# Designing a nanobody against a DUF2771 domain-containing protein

The target is a DUF2771 domain-containing protein from Geodermatophilaceae.

Target sequence: MSAVALLALLAGCGEDEPDAPPSVQVTVGPQDVEVQPTQYCLGGDGERYSITPPIIEVSPDSPITLTVPETVAEQGWGVQVFDDQLVEVIGEVDVESGETSFDVNSSDVVPAAFYLVVVEDKGTDCGEFSGAWPVGFIRAG

Starting nanobody, numbered sequentially rather than by an antibody scheme: DVQLQASGGGSVQAGGSLRLSCVASQNVNDFMLIGWYRQVPGSQRERVALIFFTVPFYAGSVEGRFTISRDNAKNSIYLQMNNLKPEDSAVYYCRAFNRGDYWGQGTQVTVSS

The predicted pose of the binder on its target:
């Protein structure tokens, strides 16, 4: 039992129990929302998931704190900003490698409805299927 | 780098149907956003139908009449347009986005009453 498991761990990648694709935490005042990825690379196996991005109502002039797991922070990540019609890419931010959080003020995005997409930097194994966590926002007022 | 070739536009009477096609130079599954937009001269480009990761989105004006689909094996994106109306007349553009933002050259759709 344990000898076979130890040999499997020593013999190669992927014998570790793979973690589920990690979530991103979105914090706005008292709201604390766990966002599941719409795609992720687990041990070189890239996959896209059937998950509808959540929509969060936010007050004006409120910090939206995006927090990623340390593994995502070490890989590197950024934030893409779209209008709610997904026509315009309003902005892109690359977050310093190793940083686990980034703040976006709800009033810094011109349209009152928009998407933030947390995007993990491209790795060598999964290419276009590096992690992504889209979240929609509606700024009330 | 990424090239998109749109086709299938044309002239049709109101109530008719058209199917637009867009062939990409690589697998369309590589993109986090794929879809169709349209533009009338003097107006901004607007969303028609797209797939954002796995979730389809439609403009309210086309919902129930238009259907987006894809064929990953053929590197293709399609827009089936049924029950066409004169206000659907526009140049239709396909788009693919991951970190780069790629647009097709457009295909004209003209719907006469």

Every structure and binding outcome here comes from computation, and none has been measured.

## CDR3 and CDR2 at the target surface

What happens in the first round, when the binder's CDR3 receives p.Arg95Lys?

The swap is strongly disfavored by the calculation, so the starting design remains the template, the best design so far and the base for the next swap. Arg95 donates hydrogen bonds to the backbone of target Leu86 and Val87, whereas lysine reaches only Val87. The charge is unchanged, which suggests that arginine's broad guanidinium group matters for spanning this loop. Elsewhere, binder Val55 and Phe57 gain contacts, while Asn29, Phe52 and Asn98 lose some.

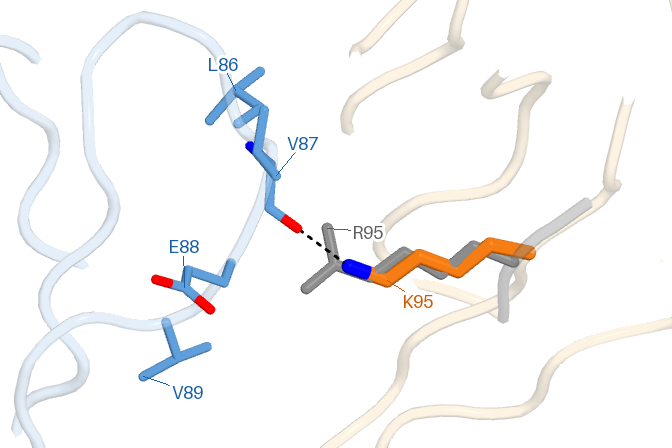
The p.Arg95Lys swap beside target Leu86, Val87, Glu88 and Val89, with the old side chain in gray, the new one in orange and target residues in blue. Only one of the repeated predictions is pictured each time, with dashes for its possible hydrogen bonds; the text counts only contacts that most of the models share.

How does the binder respond to p.Phe53Tyr in CDR2?

The calculation disfavors it heavily, and the template stays. Phe53 nestles among target Thr38, Gln39, Val117, Ala132 and Pro134. With tyrosine, the complex cannot be placed reliably, so there are no new contacts to read. The added hydroxyl may lack room or a hydrogen-bond partner in this partly nonpolar site.

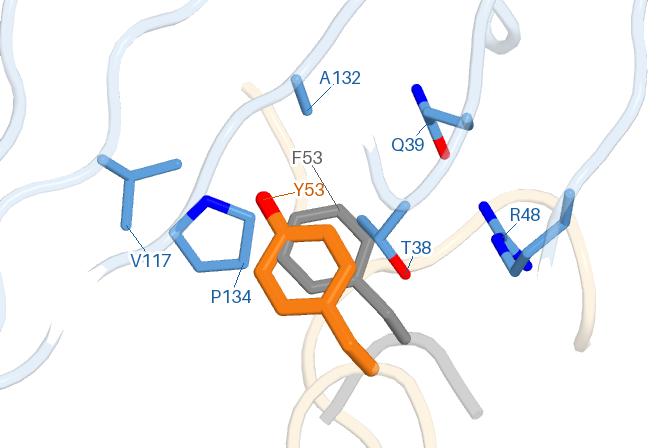
The p.Phe53Tyr swap with target Thr38, Gln39, Arg48, Val117, Ala132 and Pro134.

Further along CDR2, what does p.Phe57Met do?

This swap is favored by the calculation and enters the template. Both side chains rest against target Leu86, and the only other contact change is that binder Arg99 loses its salt bridge to target Asp121. The contacts therefore do not explain the gain, although flexible methionine may fit around the leucine more easily than a rigid ring.

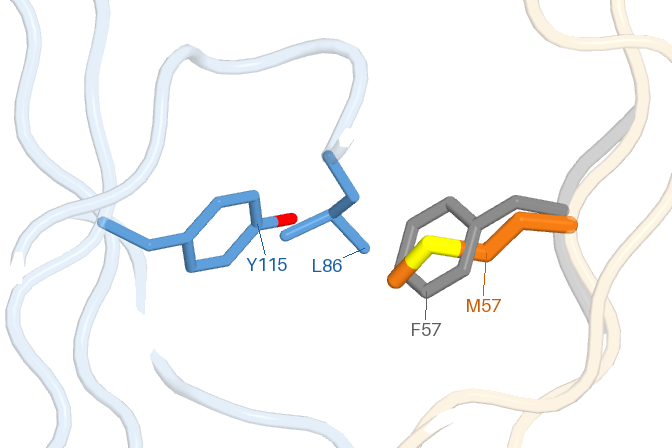
The p.Phe57Met swap near target Leu86 and Tyr115.

## Around target Arg48 and Leu86

What follows from p.Phe31Tyr in the binder's CDR1?

The calculation disfavors the variant, and Phe31 is kept. Phenylalanine only grazes target Arg48, while Tyr31 hydrogen-bonds to it through the binder's backbone, which needs no hydroxyl. Binder Arg99 gains salt bridges to target Asp94 and Asp121, but binder Phe53 loses contact with Arg48, as does binder Thr54 with the target's Tyr49. The looser CDR2 packing may outweigh the polar gains.

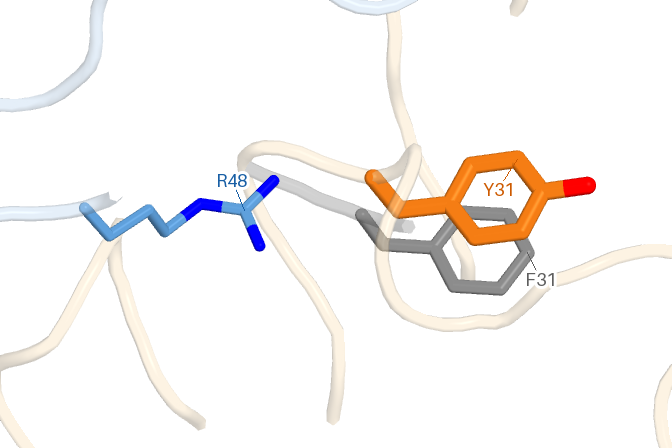
The p.Phe31Tyr swap next to target Arg48.

With Met57 in the template, how does p.Arg95Lys fare?

Once more it is strongly disfavored, and arginine stays. Lysine again keeps the hydrogen bond to the backbone of target Val87 and gives up the one to Leu86. This time no other contacts change, which strengthens the inference that bridging these neighboring residues is what matters.

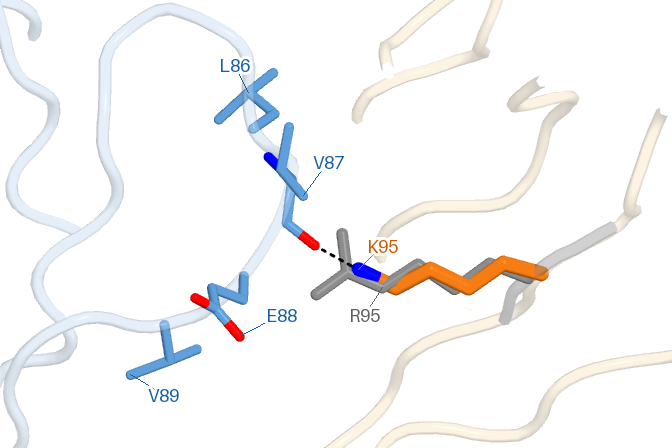
The p.Arg95Lys swap on the Met57 template, with target Leu86 through Val89.

What is the effect of p.Leu50Arg, at the start of the binder's CDR2?

By the calculation it is sharply disfavored, and it is dropped. Leu50 makes a nonpolar contact with target Leu86, and the arginine variant yields no trustworthy binding arrangement. Target Asp84 lies nearby, but a long, charged side chain is probably a poor substitute for a compact one against the leucine.

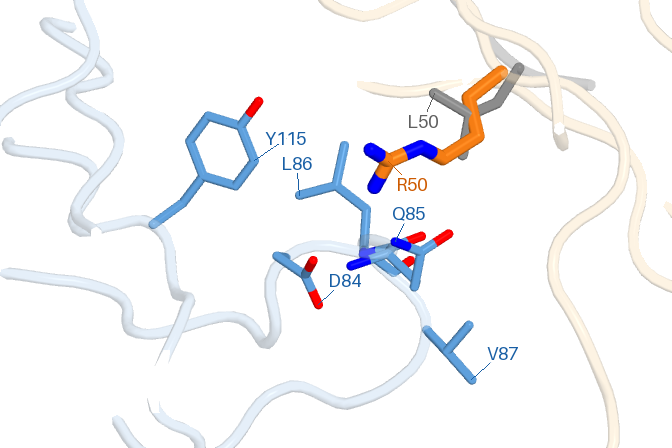
The p.Leu50Arg variant laid onto the earlier design's pose, with target Asp84, Gln85, Leu86, Val87 and Tyr115.

## The middle of CDR2

What does the round with p.Phe53Leu show?

Leucine is heavily disfavored by the calculation, leaving the template as it is. In this template, binder Phe53 touches target Arg48 as well as Thr38, Gln39, Val117, Ala132 and Pro134. With leucine, the binder's placement becomes uncertain. Being hydrophobic is apparently not enough, and the site may need the reach and flat face of a phenyl ring.

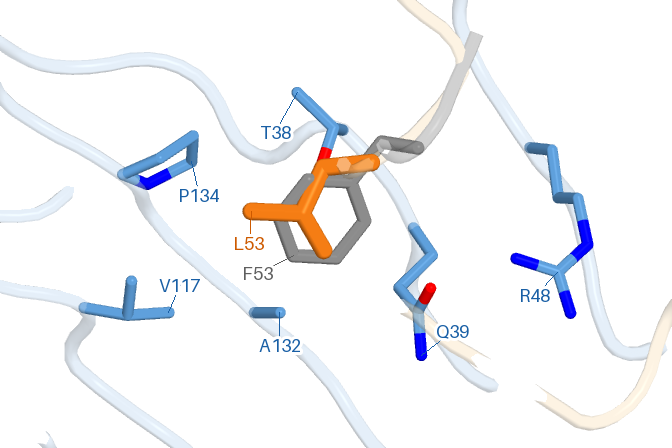
The p.Phe53Leu swap amid target Thr38, Gln39, Arg48, Val117, Ala132 and Pro134.

Two positions along, how does p.Val55Leu compare?

The calculation favors it, and Leu55 joins Met57 in the template. Valine brushes target Ile51, Thr52 and Pro53, while leucine lightly meets only Pro53. Binder Arg99 gains a salt bridge to target Asp94, and binder Thr54 loses its packing against target Tyr49. These modest shifts give no clear explanation, though removing valine's branch next to the backbone could let the loop settle differently.

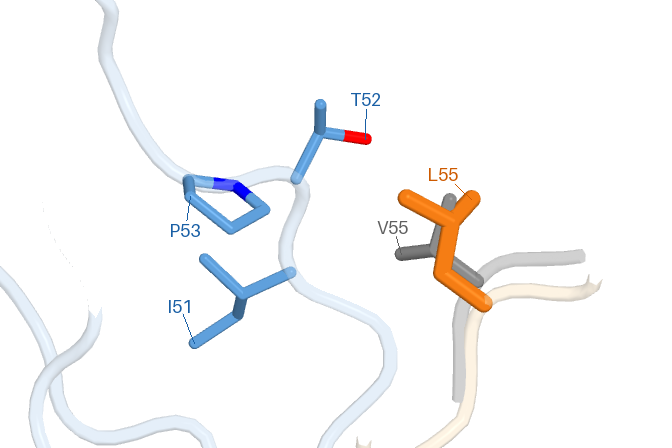
The p.Val55Leu swap beside target Ile51, Thr52 and Pro53.

What happens when p.Phe53Gly removes that side chain altogether?

The result is strongly disfavored, and Phe53 remains. Glycine makes only glancing contact with target Thr38 and Arg48, abandoning Gln39, Val117, Ala132 and Pro134. Binder Met32 now reaches Ala132, but binder Arg47 loses packing against target Gln85, and binder Asn98 loses a hydrogen bond to target Glu128. Together with the tyrosine and leucine rounds, this suggests a site closely matched to phenylalanine.

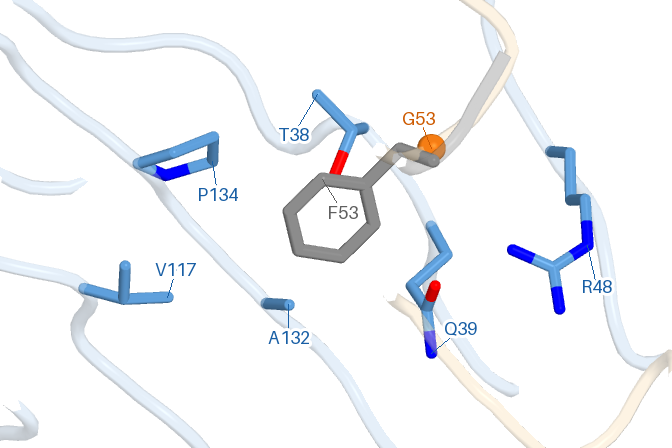
The p.Phe53Gly swap with target Thr38, Gln39, Arg48, Val117, Ala132 and Pro134.

## CDR1, CDR2 and the target's strands

How does the calculation treat p.Met32Tyr in CDR1?

It favors the swap, which is carried forward. Methionine lies against target Phe82 and Val117. Tyrosine keeps those contacts, and also leans on target Gln80 and hydrogen-bonds to it. Binder Leu33 gains contact with Phe82, while binder Asn98 loses its hydrogen bond to target Glu128. A broad ring plausibly covers this patch of strands better than a slender chain.

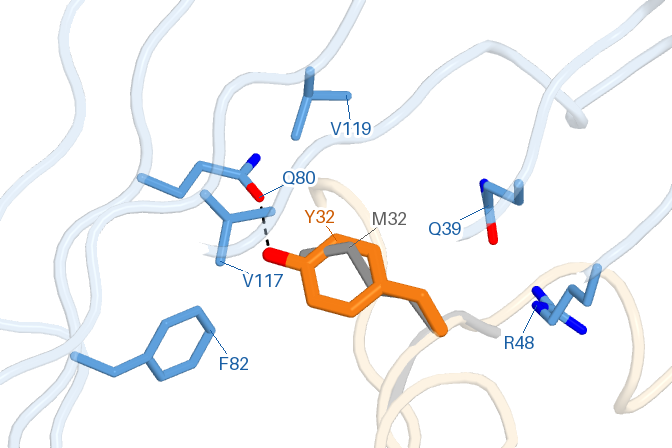
The p.Met32Tyr swap facing target Gln80, Phe82, Val117 and their neighbors.

Back in CDR2, what comes of p.Thr54Arg?

This round is sharply disfavored by the calculation, so threonine is retained. Binder Thr54 sits against target Arg48 and hydrogen-bonds to the backbone of target Tyr49. The arginine variant gives no dependable model of the complex. It probably cannot reproduce that short-range bond, and it would bring bulk and positive charge close to Arg48.

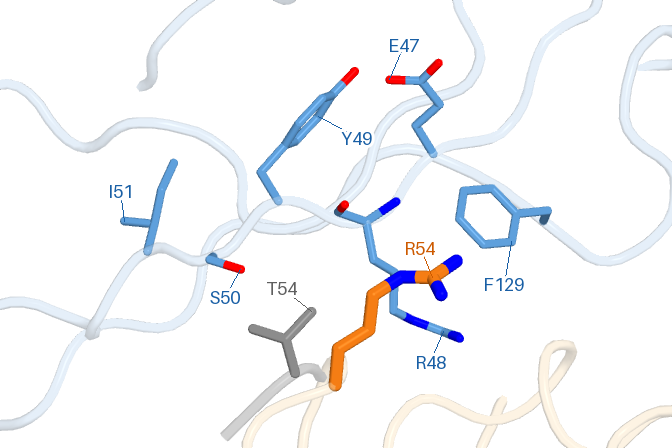
The p.Thr54Arg variant laid onto the earlier design's pose, with target Glu47, Arg48, Tyr49, Ser50, Ile51 and Phe129.

What does a larger ring do, in p.Tyr32Trp?

The calculation is essentially indifferent, and the template keeps Tyr32. Tryptophan loses the hydrogen bond to target Gln80, but still covers Gln80, Phe82 and Val117 and extends to Gln39 and Val119. The wider coverage may offset the missing bond, so tyrosine's hydroxyl does not appear indispensable.

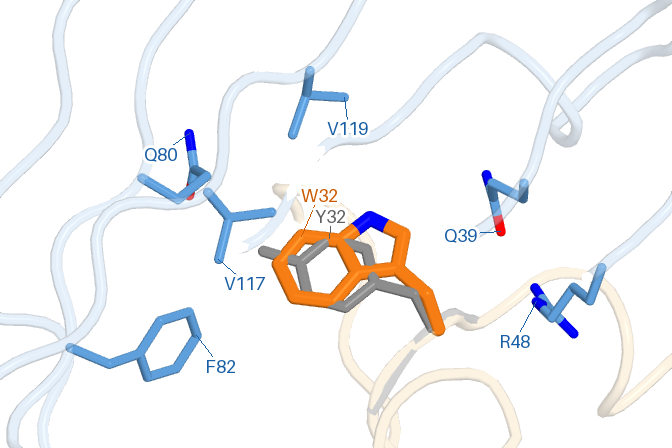
The p.Tyr32Trp swap with target Gln39, Gln80, Phe82, Val117 and Val119.

How does a ring fare at binder position 50, through p.Leu50Phe?

It is disfavored by the calculation and is not kept. Phenylalanine touches target Leu86 just as leucine does. However, binder Leu33 loses contact with Leu86 and binder Phe52 with target Val117, while the backbone of binder Asn98 gains a hydrogen bond to target Gln80. The ring may crowd its neighbors. Given the arginine result, this position seems to prefer a side chain that is both nonpolar and modest in size.

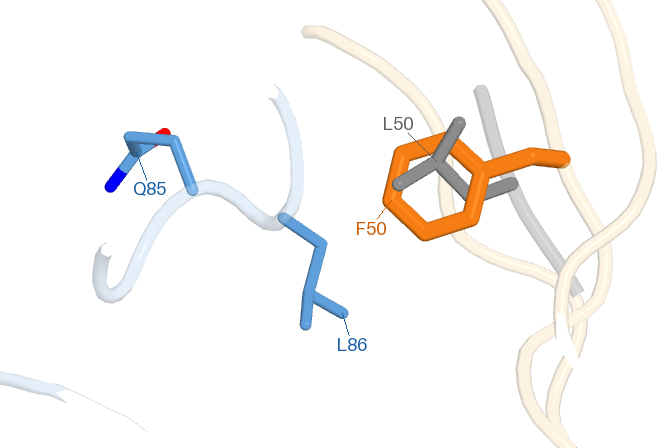
The p.Leu50Phe swap beside target Gln85 and Leu86.

What changes with p.Tyr32Leu in CDR1?

The calculation strongly disfavors leucine, and tyrosine stays. In place of Tyr32's contacts with target Gln80, Phe82 and Val117, there is no reliable arrangement to inspect. A missing hydrogen bond is unlikely to be the whole reason, since tryptophan and methionine also lack it. Short, branched leucine may fail to reach across a surface that the rings cover well and the longer methionine covers in part.

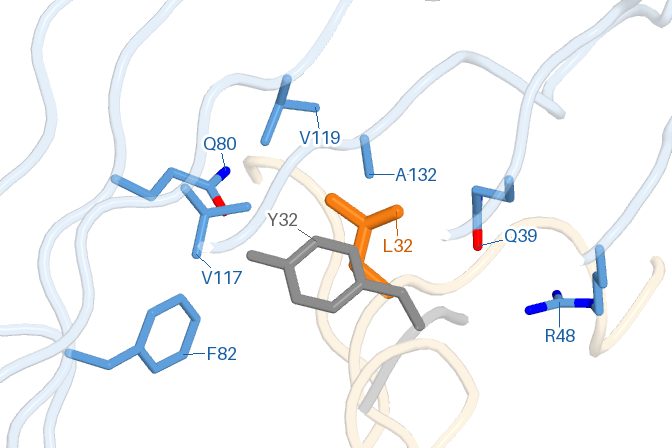
The p.Tyr32Leu swap near target Gln80, Phe82, Val117 and surrounding residues.

What does reversing a CDR1 charge with p.Asp30Arg do?

The swap is neither favored nor disfavored, so the template retains Asp30. Aspartate touches target Glu128, and arginine adds a salt bridge to that contact. Binder Asn29 also gains contact with target Phe129, and binder Phe53 with target Arg48. The contacts do not explain the lack of benefit, though a salt bridge on a flexible loop may barely repay the cost of shedding water.

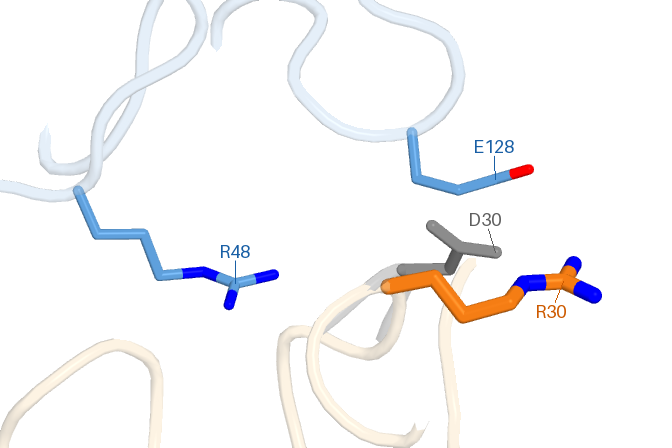
The p.Asp30Arg swap with target Arg48 and Glu128.

## The whole interface

The best design overall carries p.Met32Tyr + p.Val55Leu + p.Phe57Met. The calculation strongly favors it over the starting nanobody, and its interface is predicted with confidence.

Final sequence: DVQLQASGGGSVQAGGSLRLSCVASQNVNDFYLIGWYRQVPGSQRERVALIFFTLPMYAGSVEGRFTISRDNAKNSIYLQMNNLKPEDSAVYYCRAFNRGDYWGQGTQVTVSS

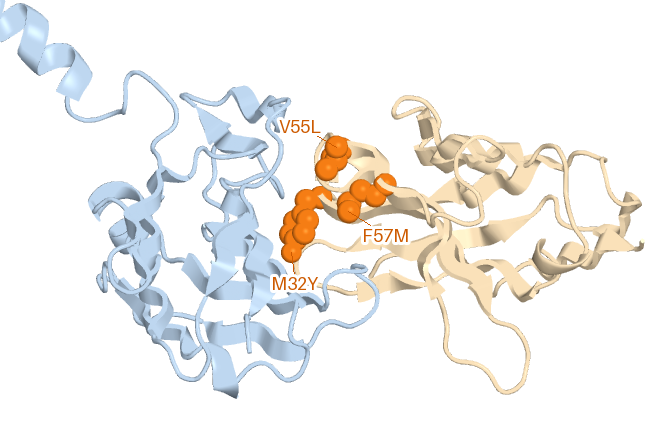
The final complex, with the target in pale blue, the binder in pale orange and the side chains that differ from the start as orange spheres.

The predictions favor phenylalanine at binder position 53, against target Val117, Ala132 and Pro134, and a large aromatic residue at 32, tyrosine or tryptophan, over target Gln80 and Phe82. Around target Leu86 and Val87, they favor Arg95 to bond with the backbone, along with Leu50 and Met57 for nonpolar contact. Thr54 suits the backbone of target Tyr49, and Leu55 is preferred beside target Pro53, for less clear reasons. Binder Tyr37, Phe52 and Phe97 also support the modelled interface, but are untested.

The predictions argue against tyrosine, leucine or glycine at binder position 53, leucine at 32, lysine at 95, and arginine at 50 or 54. They also disfavor, less severely, phenylalanine at 50 and tyrosine at 31. An added salt bridge does not reliably improve predicted binding, and this target appears to reward close side-chain fit and well-placed hydrogen bonds to its backbone.